Designing an antibody Fv against a nuclear transport factor 2 family protein

The target is a nuclear transport factor 2 family protein from Pseudomonadota: MDLVEQAKGYYRAYERHDRGFMEENLRPDFTFTSPFDDHIDRDAWWKRCWPKEPLHQKFDFVTVMQDGARVFVAYECTMHIPNATHPDAHFRNAELLTFEDGKLKSVEVFFGDPPRGLTRHEFAVQSGAA

The starting antibody, with each chain numbered sequentially, is: VH: DVQLQESGPSLVKPSQTLSLTCSVTGDSISLYAISWIRKFPGNRLEYMGYVSLSGRTDYNPSLKSRISITRDTSKNQYYLDLNSVTTEDTATYYCANLFLSYWGQGTLVTVSA VL: DIVLTQSPATLSVTPGNSVSLSCRASQSIGLYLHWYQQKSHESPRLLIKAAKELESGIPSRFSGSGSGTDFTLSINSVETEDFGMYFCQQDFEFPYTFGGGTKLEIK

Folding the sequences together gives this model.
Amino acid sequence: MDLVEQAKGYYRAYERHDRGFMEENLRPDFTFTSPFDDHIDRDAWWKRCWPKEPLHQKFDFVTVMQDGARVFVAYECTMHIPNATHPDAHFRNAELLTFEDGKLKSVEVFFGDPPRGLTRHEFAVQSGAA
Amino acid sequence: DVQLQESGPSLVKPSQTLSLTCSVTGDSISLYAISWIRKFPGNRLEYMGYVSLSGRTDYNPSLKSRISITRDTSKNQYYLDLNSVTTEDTATYYCANLFLSYWGQGTLVTVSA
Amino acid sequence: DIVLTQSPATLSVTPGNSVSLSCRASQSIGLYLHWYQQKSHESPRLLIKAAKELESGIPSRFSGSGSGTDFTLSINSVETEDFGMYFCQQDFEFPYTFGGGTKLEIK
Repeated sequence: MDLVEQAKGYYRAYERHDRGFMEENLRPDFTFTSPFDDHIDRDAWWKRCWPKEPLHQKFDFVTVMQDGARVFVAYECTMHIPNATHPDAHFRNAELLTFEDGKLKSVEVFFGDPPRGLTRHEFAVQSGAA
Repeated sequence: DVQLQESGPSLVKPSQTLSLTCSVTGDSISLYAISWIRKFPGNRLEYMGYVSLSGRTDYNPSLKSRISITRDTSKNQYYLDLNSVTTEDTATYYCANLFLSYWGQGTLVTVSA
Repeated sequence: DIVLTQSPATLSVTPGNSVSLSCRASQSIGLYLHWYQQKSHESPRLLIKAAKELESGIPSRFSGSGSGTDFTLSINSVETEDFGMYFCQQDFEFPYTFGGGTKLEIK
């Protein structure tokens, strides 16, 4: 199983607002961890982390490296934030994706700096992550 | 109040390199991912490629051997180089943000002997 | 590459009447279809993003609909400032592509 391509598919699903991909490819026992969320379950993840409306966003991968059942992803993202004073926001994150039985078991997010001109909290609110 | 402006020669000879500059002004936060688009005679638009804030690029495969998009963030300028041009490269060239919601005014480049 | 086919190529309309412009994609692109207006000697202007979201500052007589492969731009009660070229554009899959355009002429 090529988990690098599956990991990239997770980010393409965000770009394309592809709920069906996520419904098929996240395990029932999926957990999500970030500086704001500690092992939240799949239902909480849908509510807190999945955008309610399509977002204009583009992921550019810095690196995607598989280590066994885990894939480390470092990326840059350009995102349109409605009503922002600038046309586009730019940020970087690193994420660790863990797979089990060919599906995504967990994601842990390590935040880079928020987009220029925004605090972490302003970015979370403006991007619709709340 | 963000402004994009293309500049460069309006006439280029076949086999030469077409070089254009996109200058971004009017914004104290000056980090953009910039796209280049061209419009041929007859109203056909072609997305050429982009450069990200970190300098990563993605190019239309139809141009990949001939195109280079670069930047100088200290000058807030972005550059298009298109090598080995022919008369088929005659077009109006635009720079824009990645999502194409802000466009420059465009500059007509004619490729002629 | 994803081909976007716009029809009709030219549409003549009397101001005050409503029109619809078609854009058909060669494969499903979800909602990642955007509409632009370009008047003579001007740059393209974004009208509708994500098939149906009206861009800030665009008159409400413009609207968009559709998903997947079939998309429509509608102009309710066309005004004289509306004539010009209209393009659809997809950013579902790189390279991004544009439709061939529809010319809206005032009859």

All structures here are computer models, so every effect on binding is a prediction rather than a measurement.

The first candidate, heavy L53P + light F92Y, is predicted to strengthen binding. The starting antibody has no reliable modeled position on the target, so there are no old contacts to compare. Now heavy Pro53, in CDR-H2, rests against target His90, and light Tyr92, in CDR-L3, lies against target Arg16. Proline may steady its loop, and tyrosine offers arginine a broad ring, but neither can be credited separately. This candidate becomes the template, the best design so far, on which further replacements are made and judged.

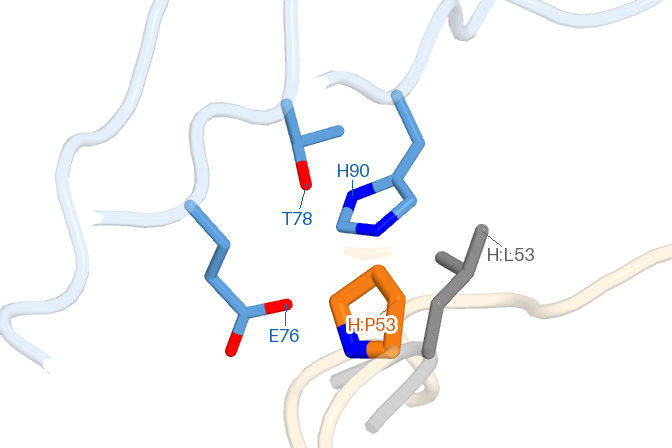
Heavy L53P near target Glu76, Thr78 and His90, with the old side chain gray, the new one orange and target residues blue. Only one of the repeated predictions is pictured each time, with dashes for its possible hydrogen bonds; the text counts only contacts that most of the models share.

Light A50N is predicted to leave binding about the same. The alanine, in CDR-L2, has no consistent target contact, whereas asparagine hydrogen-bonds to target His56. A new hydrogen bond may do little more than replace those that both partners make with water. The template keeps alanine.

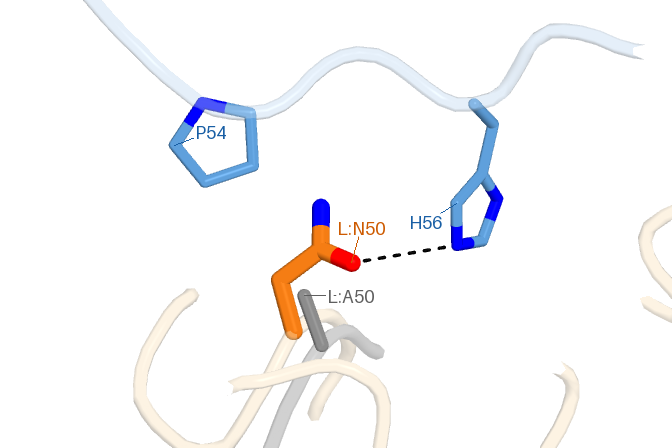
Light A50N with target Pro54 and His56.

With light Y92I, predicted binding again barely changes. Isoleucine lies against target Arg16 as tyrosine does, while light Leu31 and Tyr32 gain contact with target Pro54, and Tyr32 bonds to the backbone of target Leu55. A ring seems unnecessary for covering Arg16, though these nearby gains could mask a small loss. Tyrosine stays.

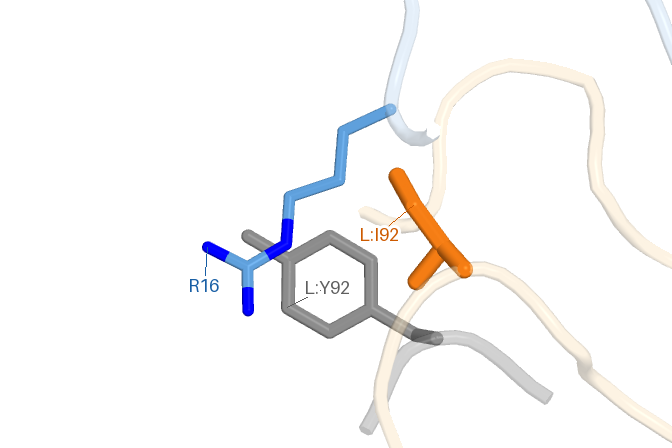
Light Y92I beside target Arg16.

Heavy S30W has no clear effect on predicted binding. In CDR-H1, serine only grazes target Arg116, while tryptophan presses against both Arg116 and target His86 and hydrogen-bonds to the latter. Both belong to target loops, whose possible mobility may limit the value of extra contact. The replacement is not kept.

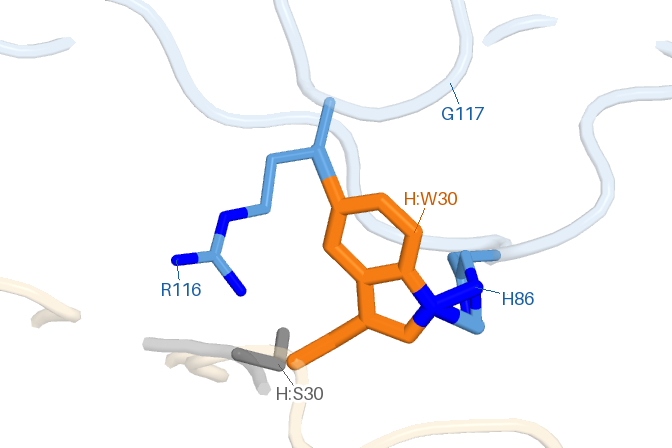
Heavy S30W with target His86, Arg116 and Gly117.

Light L31Y + Y92F is predicted to bind much like the template. In CDR-L1, Leu31 brushes target Pro54, and the tyrosine replacing it finds no steady partner. Light Phe92 preserves the contact with target Arg16 and adds a hydrogen bond through its own backbone. The hydroxyl of light Tyr92 thus appears dispensable, at least in this pairing. Neither replacement is adopted.

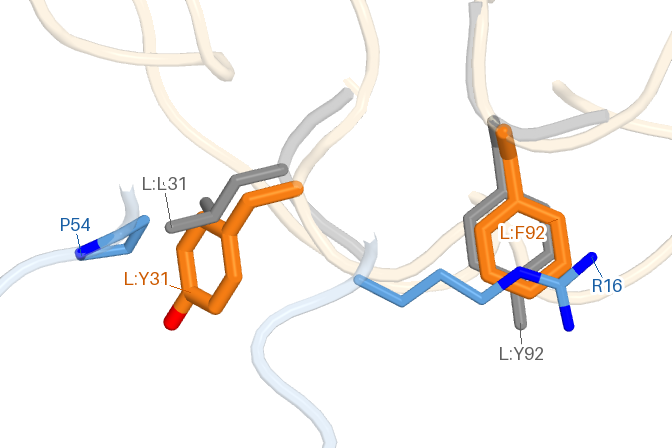
Light L31Y + Y92F with target Arg16 and Pro54.

Heavy R56I is predicted to strengthen binding. The CDR-H2 arginine only skims target Asp60, Phe61 and Glu76, forming no salt bridge despite the nearby acids. Isoleucine settles against target Asp60 and Val62. A compact, branched hydrocarbon probably fits this strand surface better than a long, flexible side chain whose charge finds no firm partner. Heavy Ile56 enters the template.

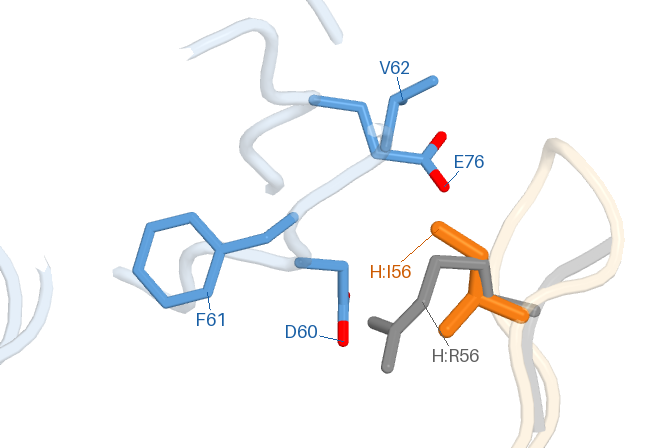
Heavy R56I with target Asp60, Phe61, Val62 and Glu76.

A further strengthening of binding is predicted for heavy S54G. This CDR-H2 serine hydrogen-bonds to target Glu76 through both side chain and backbone, and glycine retains only the backbone bond. Light Tyr32 also loses its packing against target Glu15. Lost contacts do not explain a gain, but glycine may let the turn adopt a less strained shape. It is carried forward.

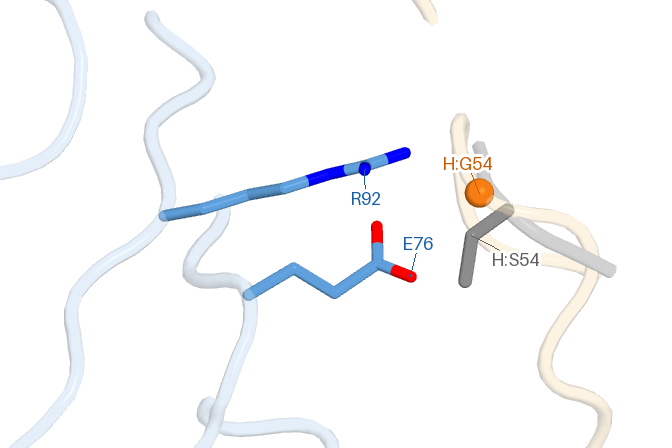
Heavy S54G with target Glu76 and Arg92.

Heavy S101Y leaves predicted binding essentially level. The CDR-H3 serine has no lasting contact, while tyrosine lies against target His56 and His80 and hydrogen-bonds to His56. Nearby, heavy Phe99 gains contact with target Lys58, and heavy Tyr102 with target Asp88. However, hydrogen bonds disappear between heavy Tyr50 and target Lys58, heavy Asn97 and target Asp88, and light Tyr32 and the target Leu55 backbone. Gains and losses may cancel, and the template is unchanged.

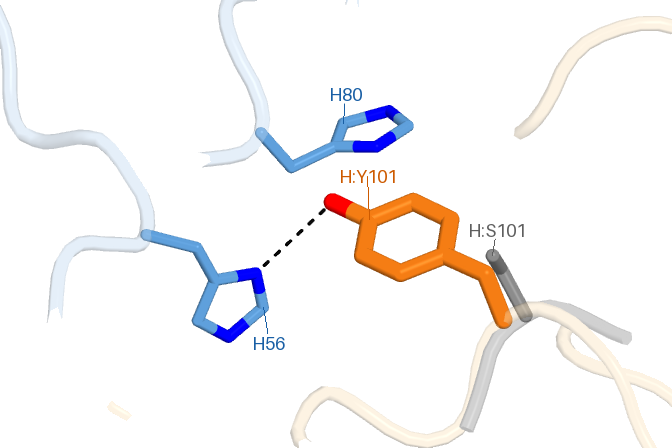
Heavy S101Y with target His56 and His80.

Heavy S52T + S101Y is predicted to strengthen binding. Tyr101 engages the same target histidines as before. In CDR-H2, Thr52 repeats what serine does, touching target Asp60 and hydrogen-bonding to target Glu76. CDR-H1 contacts shift: heavy Ile29 meets target Arg116, heavy Leu31 meets target His90, and heavy Ser30 bonds to the target Asp88 backbone. Lost are the salt bridge from heavy Asp27 to target Arg116, the packing of heavy Tyr50 on target Lys58, and the bond from heavy Asn97 to target Asp88.

Since S101Y alone makes little difference, threonine appears to matter, either by itself or together with the tyrosine. Its branched side chain may restrain the loop while preserving the hydroxyl. Both replacements join the template.

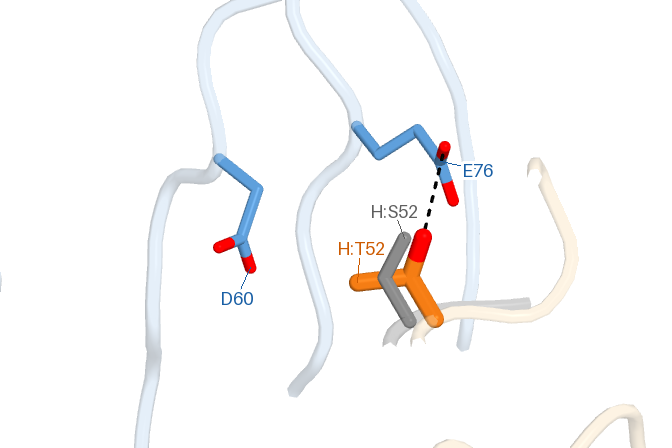
Heavy S52T with target Asp60 and Glu76.

Heavy Y50R + I56V is predicted to weaken binding sharply. In CDR-H2, Tyr50 hydrogen-bonds to target Lys58 and Asp60 and rests against Asp60, whereas arginine offers only a salt bridge to Asp60. Valine still touches target Asp60 and Val62 but lacks the contact isoleucine now has with target Glu76. Among other shifts, heavy Asp58 comes close to the like-charged target Asp60, and light His34 loses its bond to target His56. An ion pair may be poor compensation for a well-seated tyrosine, although the shorter valine could share the blame. The pair is discarded.

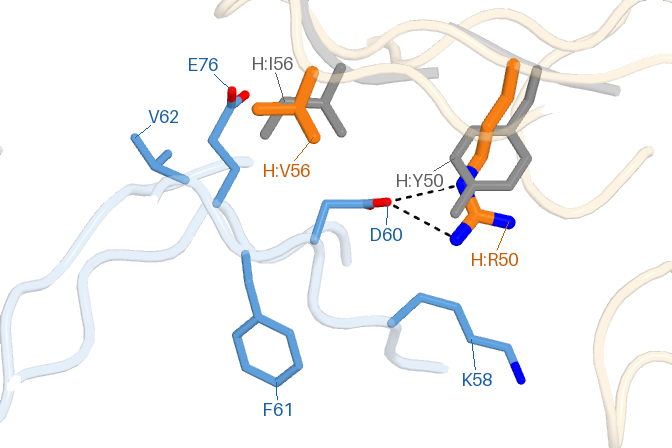
Heavy Y50R + I56V with target Lys58, Asp60, Phe61, Val62 and Glu76.

Heavy I56Y is also predicted to weaken binding. Isoleucine spans target Asp60, Val62 and Glu76, while tyrosine touches only Asp60. Farther away, heavy Ser30 and Tyr102 trade target Asp88 for target His86 and Pro87, respectively, and heavy Asn97 regains its bond to Asp88. As with arginine earlier, a longer side chain seems to fit this site less well, so isoleucine remains.

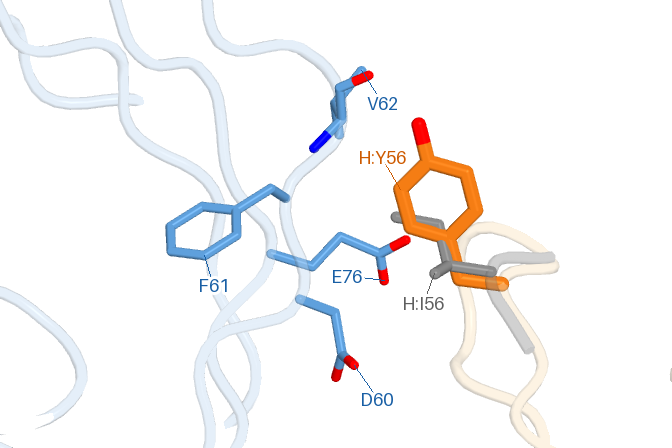
Heavy I56Y with target Asp60, Phe61, Val62 and Glu76.

Light Y32L is predicted to strengthen binding. At this stage the CDR-L1 tyrosine hydrogen-bonds to the backbone of target Glu15 and lies against target Arg16. Leucine keeps only the Arg16 contact. The contacts alone do not account for the improvement, though a smaller nonpolar group may sit more easily along the hydrocarbon part of arginine. The template takes light Leu32.

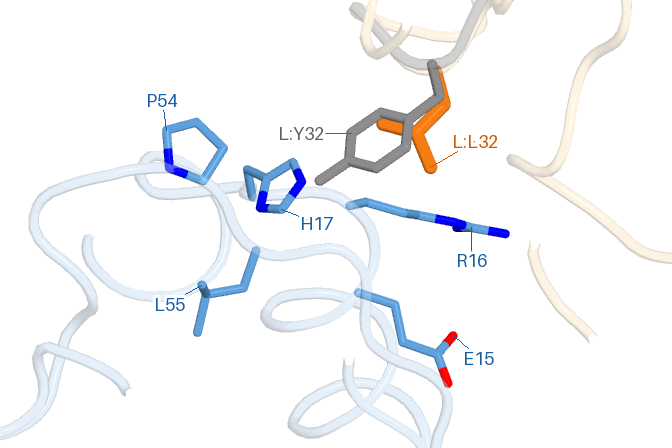
Light Y32L with target Glu15, Arg16, His17, Pro54 and Leu55.

For heavy G55A + F99P, the prediction is a severe weakening of binding, and the complex can no longer be modeled reliably. Gly55 in CDR-H2 scarcely reaches target Glu76, but Phe99 in CDR-H3 nestles against target His56, Gln57, Lys58, Thr78, Met79 and His80. Proline removes that ring and constrains the backbone, a plausible cause of the loss. Alanine could also strain the CDR-H2 turn, and this candidate cannot separate the effects. Neither is retained.

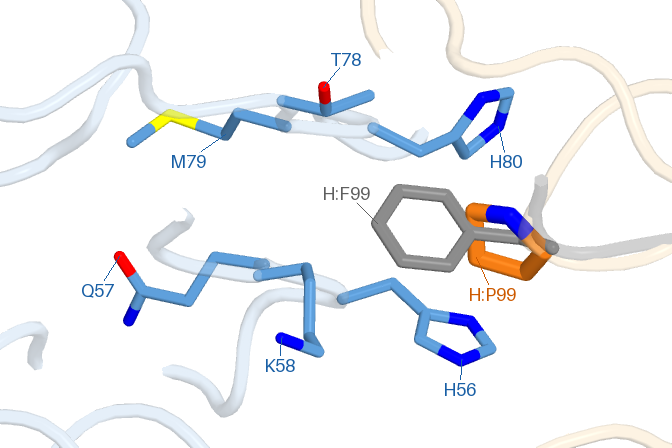
Heavy F99P, laid onto the template's pose, with target His56, Gln57, Lys58, Thr78, Met79 and His80.

Heavy Y50W + light Y92L is predicted to weaken binding greatly. Tryptophan leans on target Lys58 but loses the hydrogen bonds of tyrosine to Lys58 and Asp60. Light Leu92 still touches target Arg16, but the backbone bond that Tyr92 now makes to it is gone, as is the salt bridge from light Glu93. The earlier tolerance of isoleucine at light 92 casts suspicion on heavy 50, without isolating it. The template keeps both tyrosines.

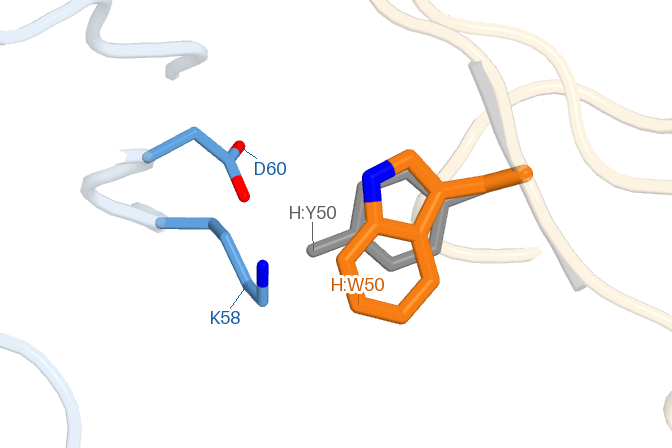
Heavy Y50W with target Lys58 and Asp60.

Heavy S30A makes little difference to predicted binding. Serine hydrogen-bonds to the backbone of target Asp88, which alanine merely grazes. With tryptophan also tolerated earlier, this position seems to contribute little. Serine is left in place.

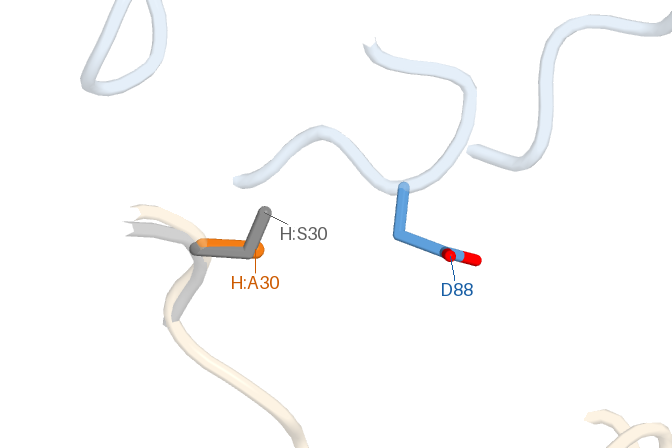
Heavy S30A beside target Asp88.

Predicted binding also holds steady with heavy L98I. The CDR-H3 leucine touches target Lys58 and Thr78, and isoleucine only Lys58. Either hydrocarbon shape seems adequate beside the lysine, and the template retains leucine.

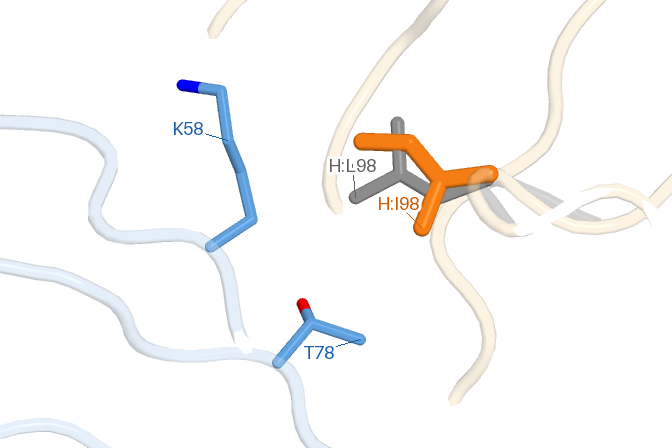
Heavy L98I with target Lys58 and Thr78.

Light D91K is predicted to weaken binding drastically, leaving no dependable model of the complex. The CDR-L3 aspartate hydrogen-bonds to target His56. Lysine is longer, reverses the charge and cannot accept a hydrogen bond through its side chain, so it probably disrupts this site and may be repelled by target Lys58. Aspartate stays.

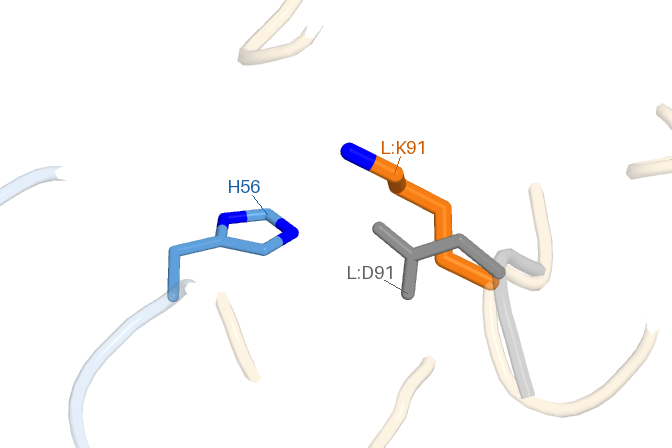
Light D91K, laid onto the template's pose, with target His56.

The best design overall carries heavy S52T + L53P + S54G + R56I + S101Y and light Y32L + F92Y. It has a confidently modeled interface and is predicted to bind far more strongly than the starting antibody.

Its sequence is: VH: DVQLQESGPSLVKPSQTLSLTCSVTGDSISLYAISWIRKFPGNRLEYMGYVTPGGITDYNPSLKSRISITRDTSKNQYYLDLNSVTTEDTATYYCANLFLYYWGQGTLVTVSA VL: DIVLTQSPATLSVTPGNSVSLSCRASQSIGLLLHWYQQKSHESPRLLIKAAKELESGIPSRFSGSGSGTDFTLSINSVETEDFGMYFCQQDYEFPYTFGGGTKLEIK

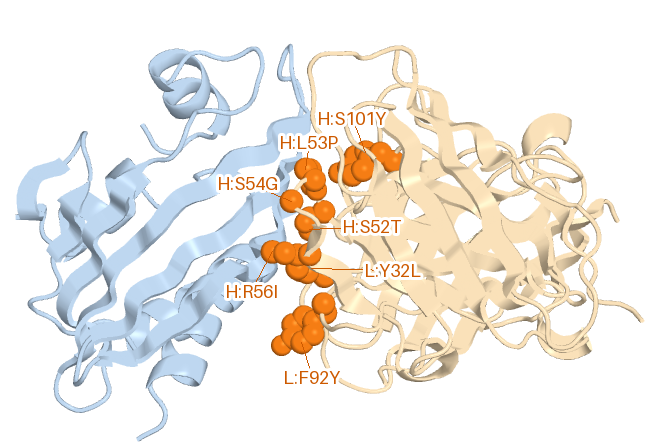
The final complex, with the target pale blue, the antibody pale orange and side chains that differ from the start as orange spheres.

For this target, the predictions favor aromatic side chains at heavy 99 and 101 over the strands bearing target His56 and His80, with aspartate at light 91 bonding to His56. Around target Lys58, Asp60, Val62 and Glu76, they favor tyrosine at heavy 50, threonine at heavy 52 (tested only alongside heavy Tyr101), glycine at heavy 54 and compact, nonpolar isoleucine at heavy 56. Heavy Pro53 covers target His90. Target Arg16 is best served by leucine at light 32, a ring or isoleucine at light 92, and an acid at light 93, though that last position is untested.

The predictions argue against lysine at light 91 and arginine or tyrosine at heavy 56. On the less direct evidence of paired replacements, they also discourage replacing heavy Tyr50 or putting proline at heavy 99. Extra contacts from heavy 30 or light 50 bring no predicted benefit, so fit appears to matter more here than added bulk or hydrogen bonds.